# Shaping a minibinder against V-type proton ATPase subunit E

The target was V-type proton ATPase subunit E from an unclassified Candidatus Arthromitus.

Target sequence: MSDFKNLVDKIISDAELKKRDIVDKAKEESEKIVLNKIEEANDYKEKILNRARVEGKELREKMISKCELKIRNNRLDAKRKVLDEIFDKSLSQLLNLDKDEFKSYLVRTLNNLKLNGEYGLLISSDYSDIIPELLVDLNSKVSDDLKILEVKPSDNLKGGFILEKDGVFINYSFEVLVDSIRDEIEFEVSNLLFN

Starting binder sequence: MSETKADTKLEQLRKFVIHFKAAEENQEKMEKLEEKIEEDGEPSEEDEEKLEELYEYQEYNYEELKEILVMIDSGQKIQ

Predicted structure:
Amino acid sequence: MSDFKNLVDKIISDAELKKRDIVDKAKEESEKIVLNKIEEANDYKEKILNRARVEGKELREKMISKCELKIRNNRLDAKRKVLDEIFDKSLSQLLNLDKDEFKSYLVRTLNNLKLNGEYGLLISSDYSDIIPELLVDLNSKVSDDLKILEVKPSDNLKGGFILEKDGVFINYSFEVLVDSIRDEIEFEVSNLLFN
Amino acid sequence: MSETKADTKLEQLRKFVIHFKAAEENQEKMEKLEEKIEEDGEPSEEDEEKLEELYEYQEYNYEELKEILVMIDSGQKIQ
Repeated sequence: MSDFKNLVDKIISDAELKKRDIVDKAKEESEKIVLNKIEEANDYKEKILNRARVEGKELREKMISKCELKIRNNRLDAKRKVLDEIFDKSLSQLLNLDKDEFKSYLVRTLNNLKLNGEYGLLISSDYSDIIPELLVDLNSKVSDDLKILEVKPSDNLKGGFILEKDGVFINYSFEVLVDSIRDEIEFEVSNLLFN
Repeated sequence: MSETKADTKLEQLRKFVIHFKAAEENQEKMEKLEEKIEEDGEPSEEDEEKLEELYEYQEYNYEELKEILVMIDSGQKIQ
């Protein structure tokens, strides 16, 4: 009786141990599969995040480069406007010289040119009323090598003077002198814009 | 005969052009050296010294331009 019962109990116990081992191995395999899938999902997530970070950095850099170009172009336009104001104001001040200051400029400039011979002089019509006095003053104060034959008013200049000899005109008007100085800057600004 | 007010105004414009052109050229040099330093990550002692010289020259040019602009804006030397 006890020997048979002990054999049966052993057979049942061995079957339960084998059953438990099969279930435990199946759980381990299931847990390994789940962990591998989680790892694969995390790797894929990290690749997506890294690609998005790289693409975002590239886009940000492109946007910054575009903004820098726009700022440069706006700065060049602002510089041109400031330059125009400076030259326009300076020309206006030169065009509004009082008559004594204009006479002094003429005498000094004609002497510094070291001209020889006989010339006609054109000035702005705004100074027409001083022409007789001016002609006398100029010829008394300029070099003996230079003679001003006549001074004529002209509407072809706003300030400064134009010399005439034998149909040849030498333009010393203020608008031409100021434009010549301005052109040195505008040439360089144009080069910066095209290069 | 001494300089007239008109001569002074024209000379102010000529000096303005000189310093404006110098400032523009120097600005390009400053920007190029700043880009080089940024790409290198850490400036050499030579590059830092050169950049400081460029900054000092730019300050000089701006001080000269500022003085000329004040004179032109006021118009005091014409009157």

All structures and binding effects described here were computed, and would need experiments to confirm them.

## Helix 1 and the end loops

In trial 1, the variant carrying T4I, K5A, R14H and F16V was set against the starting design, the first incumbent, and its predicted binding was inferior. Originally, binder T4 had rested on target S104, Y105 and R108, binder K5 on target E101, binder R14 on target I181, and binder F16 on target L83, I86 and I185. The variant could not be placed reliably on the target. Shrinking F16 may have removed useful hydrophobic packing, but no single mutation could be blamed.

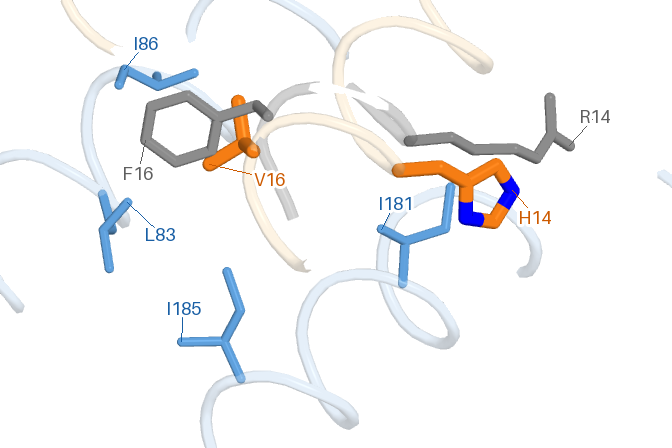
Binder mutations F16V and R14H, with old side chains in gray, new ones in orange, and target L83, I86, I181 and I185 in blue. In every panel, a dashed line is a polar contact in that particular model; the text goes by what most predictions agree on, which may be fewer bonds.

Trial 2 considered D7S with E24S, which tended to worsen modelled binding. Binder D7 had formed a salt bridge with target R108, and binder E24 another with target K79. The serines only grazed the target, at Y105 and E188 respectively. Binder E3 picked up a bridge to target R108, but this apparently could not make up for replacing the acids with short, neutral side chains.

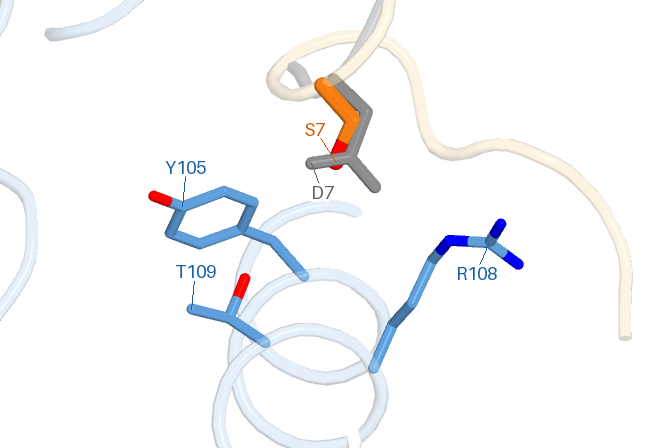
Binder mutation D7S beside target Y105, R108 and T109.

In trial 3, the K21I variant's predicted affinity was maintained, so the incumbent stayed. The lysine had lain against target E188, and isoleucine kept that contact while also reaching target I185. Binder E25 gained target L192, whereas binder V17 lost target I181, so gains and losses may have cancelled.

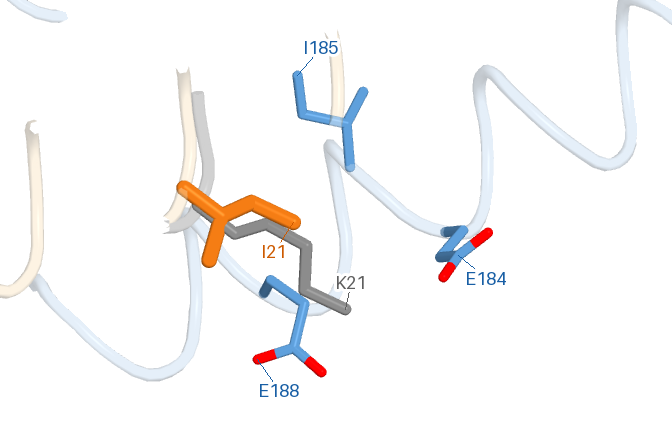
Binder mutation K21I with target E184, I185 and E188.

The binder bearing V17A, in trial 4, was predicted to engage the target about as tightly as the incumbent did, and was not retained. Valine had touched target I181, E184 and I185, while alanine reached only I185. The extra bulk of valine therefore seemed dispensable.

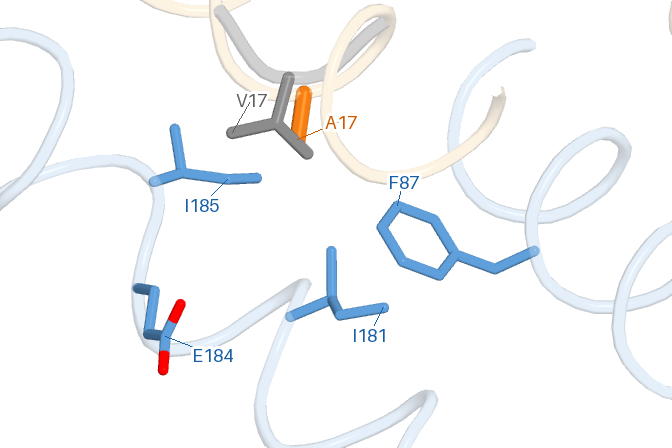
Binder mutation V17A among target F87, I181, E184 and I185.

## Around target Q93

Trial 5 tested K9Y with Q79Y: no gain and no loss in predicted binding. At binder position 9, tyrosine preserved the lysine's hydrogen bond to target Q93 and its packing against target Q93 and L94, though not S90. Binder position 79 made no lasting contact with either side chain. Binder I72 and D73 gained packing around target K89 and binder K21 lost target E188, with no evident net benefit.

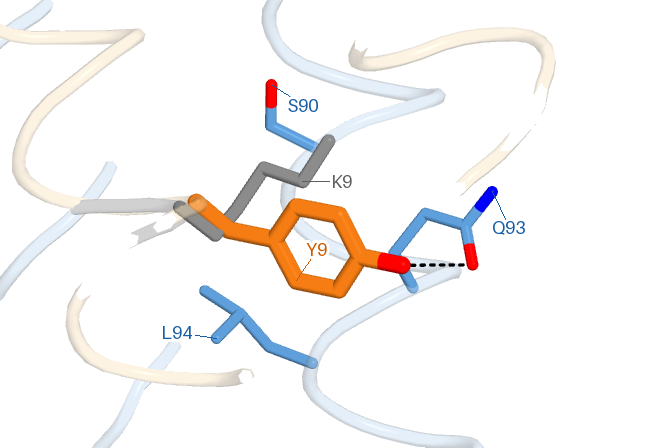
Binder mutation K9Y next to target S90, Q93 and L94.

When trial 6 compared I72V with the incumbent, their computed binding was indistinguishable. The hydrogen bond from binder position 72 to target Q93 survived, as was reasonable for a bond made through the backbone. Valine also settled against target I86 and K89, but this did not earn it a place in the design.

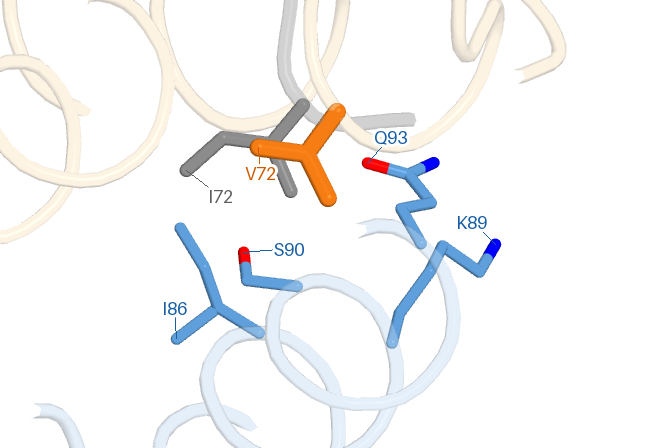
Binder mutation I72V with target I86, K89, S90 and Q93.

## The contact faces of both helices

Trial 7 combined M1F, V17K, F20M and I78N, which tended to weaken predicted binding. Binder V17 had packed against target I181, E184 and I185; in a shifted pose, the lysine instead hydrogen-bonded to the backbone of target R182. Binder F20 had covered target L83 and I185, but methionine found no steady partner. Binder F1 only brushed target R108, where M1 had packed, and position 78 stayed out of contact.

Although binder Y62 gained target R72, binder K21 lost target E188 and binder E24 lost its bridge to target K79. Disruption of the hydrophobic face was a plausible cause, though the mutations were not separated.

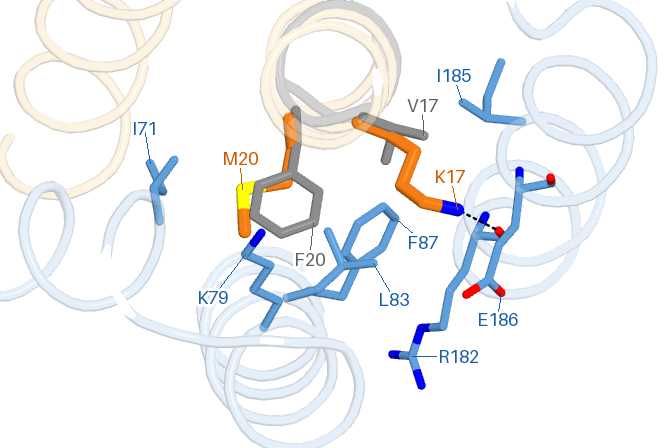
Binder mutations V17K and F20M, with the old binder laid onto the new pose, near target K79, L83, F87, R182 and I185.

With A6E and V17A in trial 8, predicted affinity decreased sharply, and no dependable pose emerged. Binder A6 had nestled against the rings of target Y105 and F174. Since V17A alone had been harmless, suspicion fell on A6E, whose larger, charged side chain probably fitted poorly where a methyl group had sat.

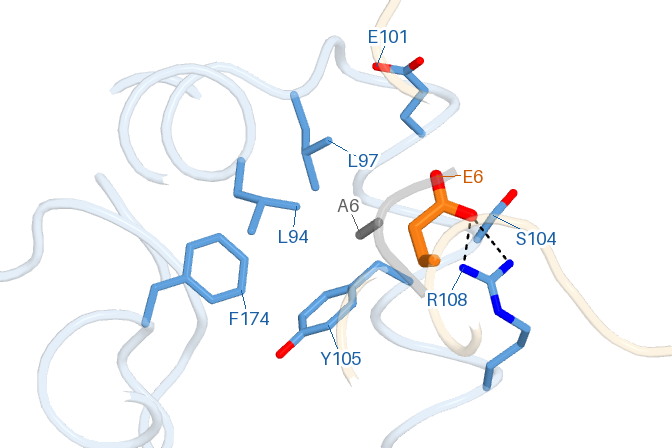
Binder mutation A6E amid target residues including L94, L97, Y105 and F174.

In trial 9, the binder bearing D73S was expected to hold the target about as tightly as the incumbent did. The aspartate's salt bridge with target K89 gave way to a glancing touch from serine. That bridge evidently mattered little, a reminder that a visible charge pair need not contribute much.

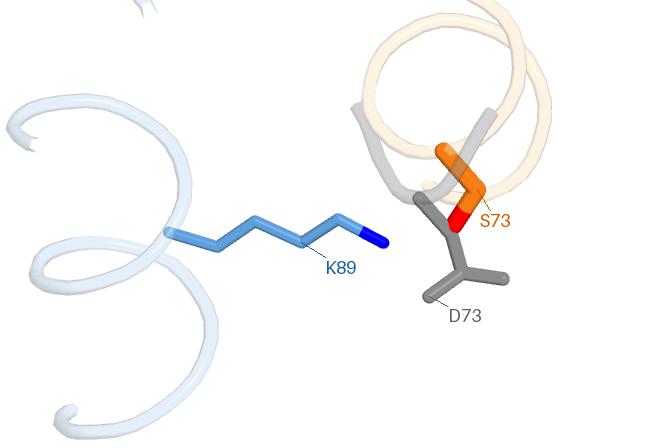
Binder mutation D73S beside target K89.

Trial 10 tested L13F, which was dropped for weaker predicted binding. Leucine had fitted among target F87, S90, V178 and I181, and phenylalanine kept these while adding target I86 and R182. Elsewhere, despite new packing on target K79 and K89, binder A6 lost target F174, and binder V17 and F20 lost target I185. The bigger ring may have propped the helix away from its other supports.

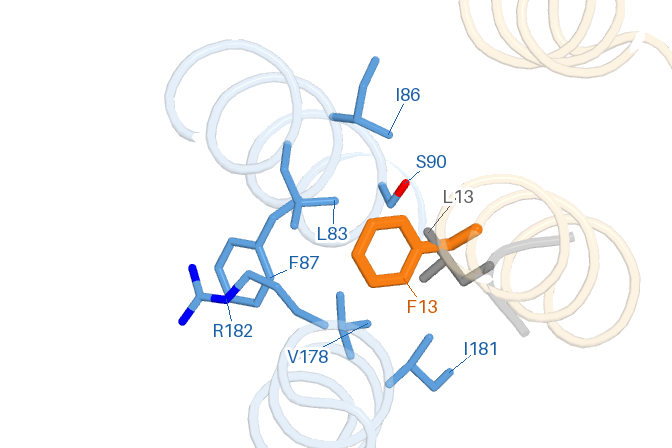
Binder mutation L13F among target L83, I86, F87, S90, V178, I181 and R182.

## The N-terminal loop and the start of helix 1

In trial 11, the variant with T4I and F16Y was set against the incumbent and proved comparable in modelled binding. Isoleucine kept the threonine's contacts with target S104, Y105 and R108, and tyrosine kept target L83 and I86 but lost I185. The pose shifted: binder V17 and F20 also left target I185, the former for target F87 and the latter for target K79 and R80. This looked like a roughly even exchange of packing.

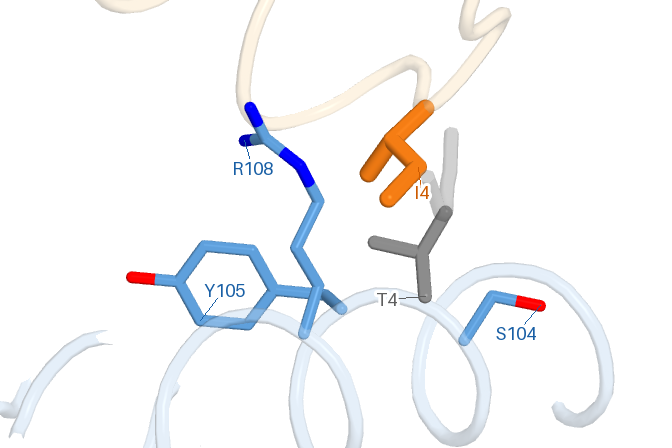
Binder mutation T4I with target S104, Y105 and R108.

Trial 12 considered T4I with A6S, which greatly worsened predicted binding and left no trustworthy pose. T4I had been tolerated alongside F16Y, making A6S the likelier cause. Serine adds only a hydroxyl to alanine, but burying it against target Y105 and F174 could be costly. Together with A6E, this suggested a site suited to a small, nonpolar side chain.

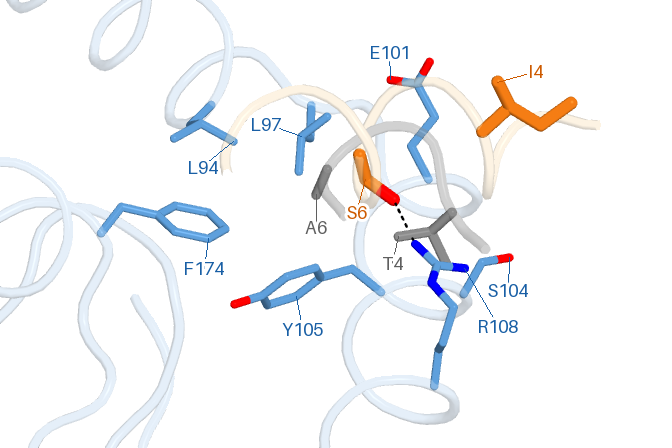
Binder mutations A6S and T4I near target L94, L97, S104, Y105, R108 and F174.

With T4L and D73E in trial 13, computed affinity was maintained, and the starting design remained the incumbent. Binder position 4 moved from target S104, Y105 and R108 to target Q93 and L97, while binder D7 lost its packing on target R108. Glutamate at binder position 73 preserved the bridge to target K89. Both mutated positions appeared accommodating.

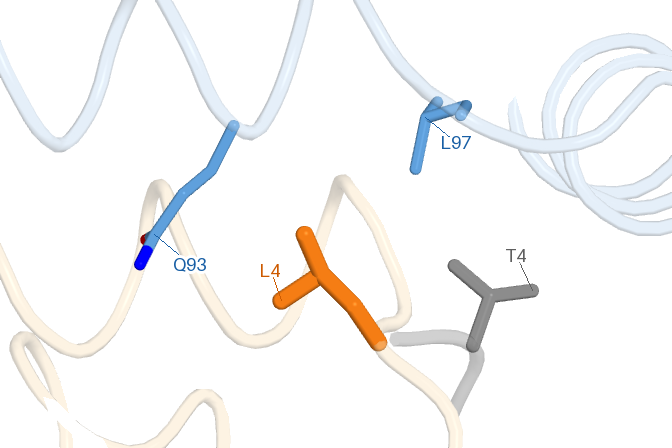
Binder mutation T4L, with the old binder laid onto the new pose, beside target Q93 and L97.

The binder bearing K9V, in trial 14, was predicted to engage the target more tightly than the incumbent did, and replaced it. Valine gave up the lysine's hydrogen bond to target Q93 but stayed against target S90 and L94. Binder I72 and D73 gained packing on target K89, while binder K21 lost target E188. A compact hydrophobic group probably suited this spot better than lysine or the bulky tyrosine of trial 5, even though both of those made the hydrogen bond.

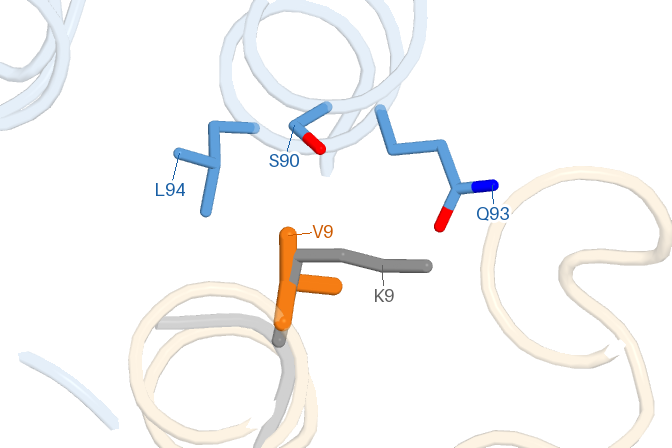
Binder mutation K9V next to target S90, Q93 and L94.

## Further along helix 1, helix 2 and the C-terminal loop

Trial 15 added K21I and L69F to the K9V design: a keeper, with better predicted binding. In that incumbent, binder K21 had touched target I185 and hydrogen-bonded to the backbone of target E184; isoleucine packed against target I185 and E188. Binder L69 had lain on target V82 and I86, whereas phenylalanine spanned target E85, I86 and K89. Binder V9 also gained target Q93, and binder E25 gained target L192.

K21I alone had been neutral in the starting design, which hinted at a role for the new ring, since even charged residues offer carbon chains to pack against. L69F was never tested alone, however, so the credit stayed with the pair, and both were carried forward.

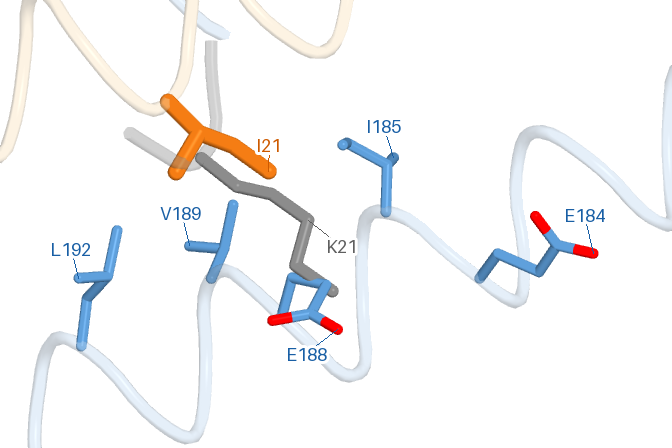
Binder mutation K21I with target E184, I185, E188, V189 and L192.

Trial 16 set I18K against this new incumbent, and their predicted binding could not be told apart. Neither isoleucine nor lysine at binder position 18 held any steady contact with the target, which probably explained why so large a chemical change made no difference.

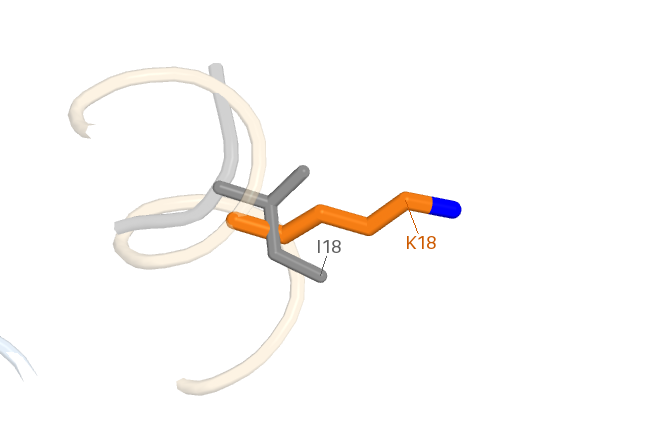
Binder mutation I18K, with no target residue near enough to be drawn.

Trial 17 considered A23D with E28H, which tended to leave modelled binding alone, and neither was kept. Binder position 23, previously out of contact, gained a salt bridge to target K79, while position 28 lost its faint touch on target L192. Bridges from binder K5 to target E101 and from binder R14 to target E184 disappeared, perhaps offsetting the new one and some added packing on target L97 and V82.

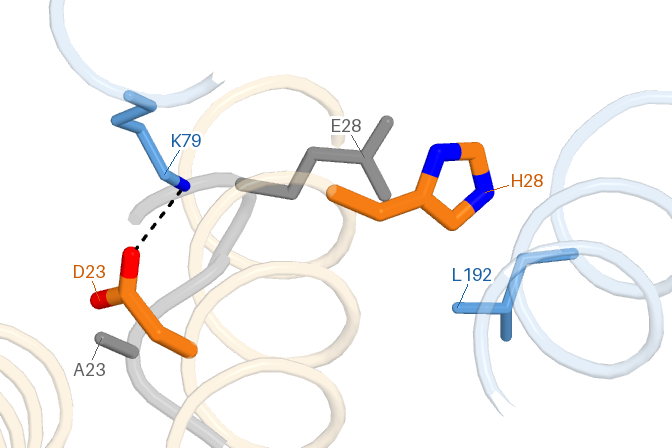
Binder mutations A23D and E28H with target K79 and L192.

With V17A, E25K, I72V and Q76Y in trial 18, predicted affinity increased, and the variant became the incumbent. Binder K25 kept the glutamate's contact with target L192 and added a salt bridge to target E188. Binder Q76 had made no lasting contact, but tyrosine hydrogen-bonded to target S90 and lay against target S90 and Q93. Meanwhile, binder A17 kept target I185 but lost F87, and binder V72 kept target I86 and K89 but lost S90 and the bond to Q93.

V17A and I72V had each been neutral in the starting design. The charge reversal and the new tyrosine were thus the likelier sources of the gain, although neither was isolated.

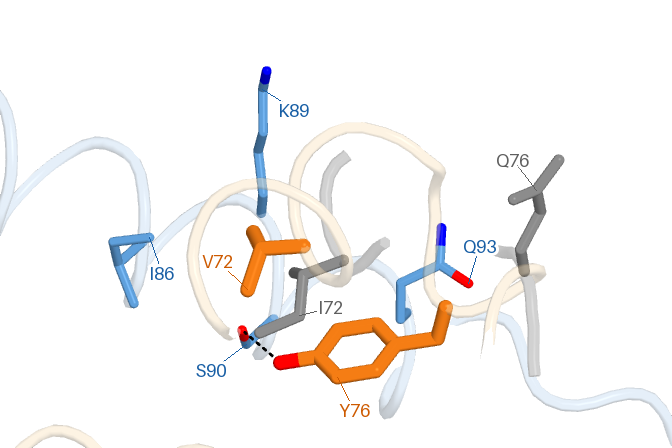
Binder mutations I72V and Q76Y with target I86, K89, S90 and Q93.

## The whole interface

The best design overall came from trial 18 and carried K9V, V17A, K21I, E25K, L69F, I72V and Q76Y. It was predicted to bind far better than the starting design, and its interface was modelled with confidence.

Final binder sequence: MSETKADTVLEQLRKFAIHFIAAEKNQEKMEKLEEKIEEDGEPSEEDEEKLEELYEYQEYNYEELKEIFVMVDSGYKIQ

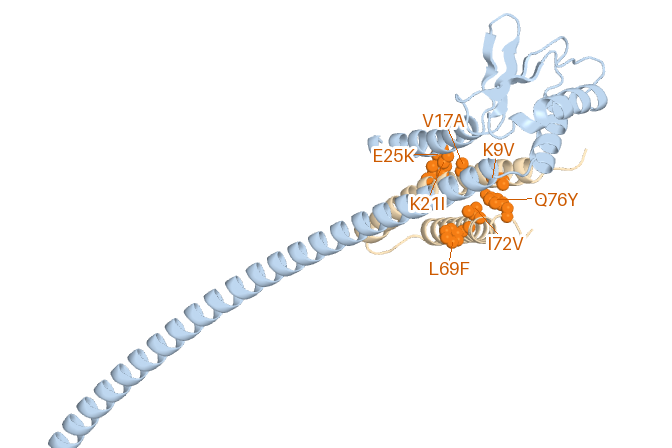
The whole final complex, with the target in pale blue, the binder in pale orange, and side chains that differ from the start as orange spheres.

The predictions favored a hydrophobic stripe along binder helix 1, with each side chain sized to its site. That meant alanine at position 6 against target Y105 and F174, compact valine at 9 against target S90 and L94, and leucine at 13 among target F87, V178 and I181. Binder L10, F16 and F20 completed the stripe, although L10 was never varied and the phenylalanines were changed only alongside other mutations. Alanine or valine served at binder position 17.

Around this stripe, the predictions favored keeping the acids at binder positions 7 and 24, facing target R108 and K79. As parts of combinations, they also favored isoleucine at binder position 21, lysine at 25 near target E188, phenylalanine at 69 over target I86, and tyrosine at 76 against target S90 and Q93. Binder positions 4, 18, 72 and 73 tolerated some variation.

The changes most worth avoiding appeared to be polar or charged residues at binder position 6. Predicted binding also suffered with a bulky ring at 13, with the acids at 7 and 24 removed together, and in combinations that shrank F16 or put lysine at 17 while replacing F20. Throughout, the models seemed to favor side chains of suitable size and chemistry over those that merely touched more of the target.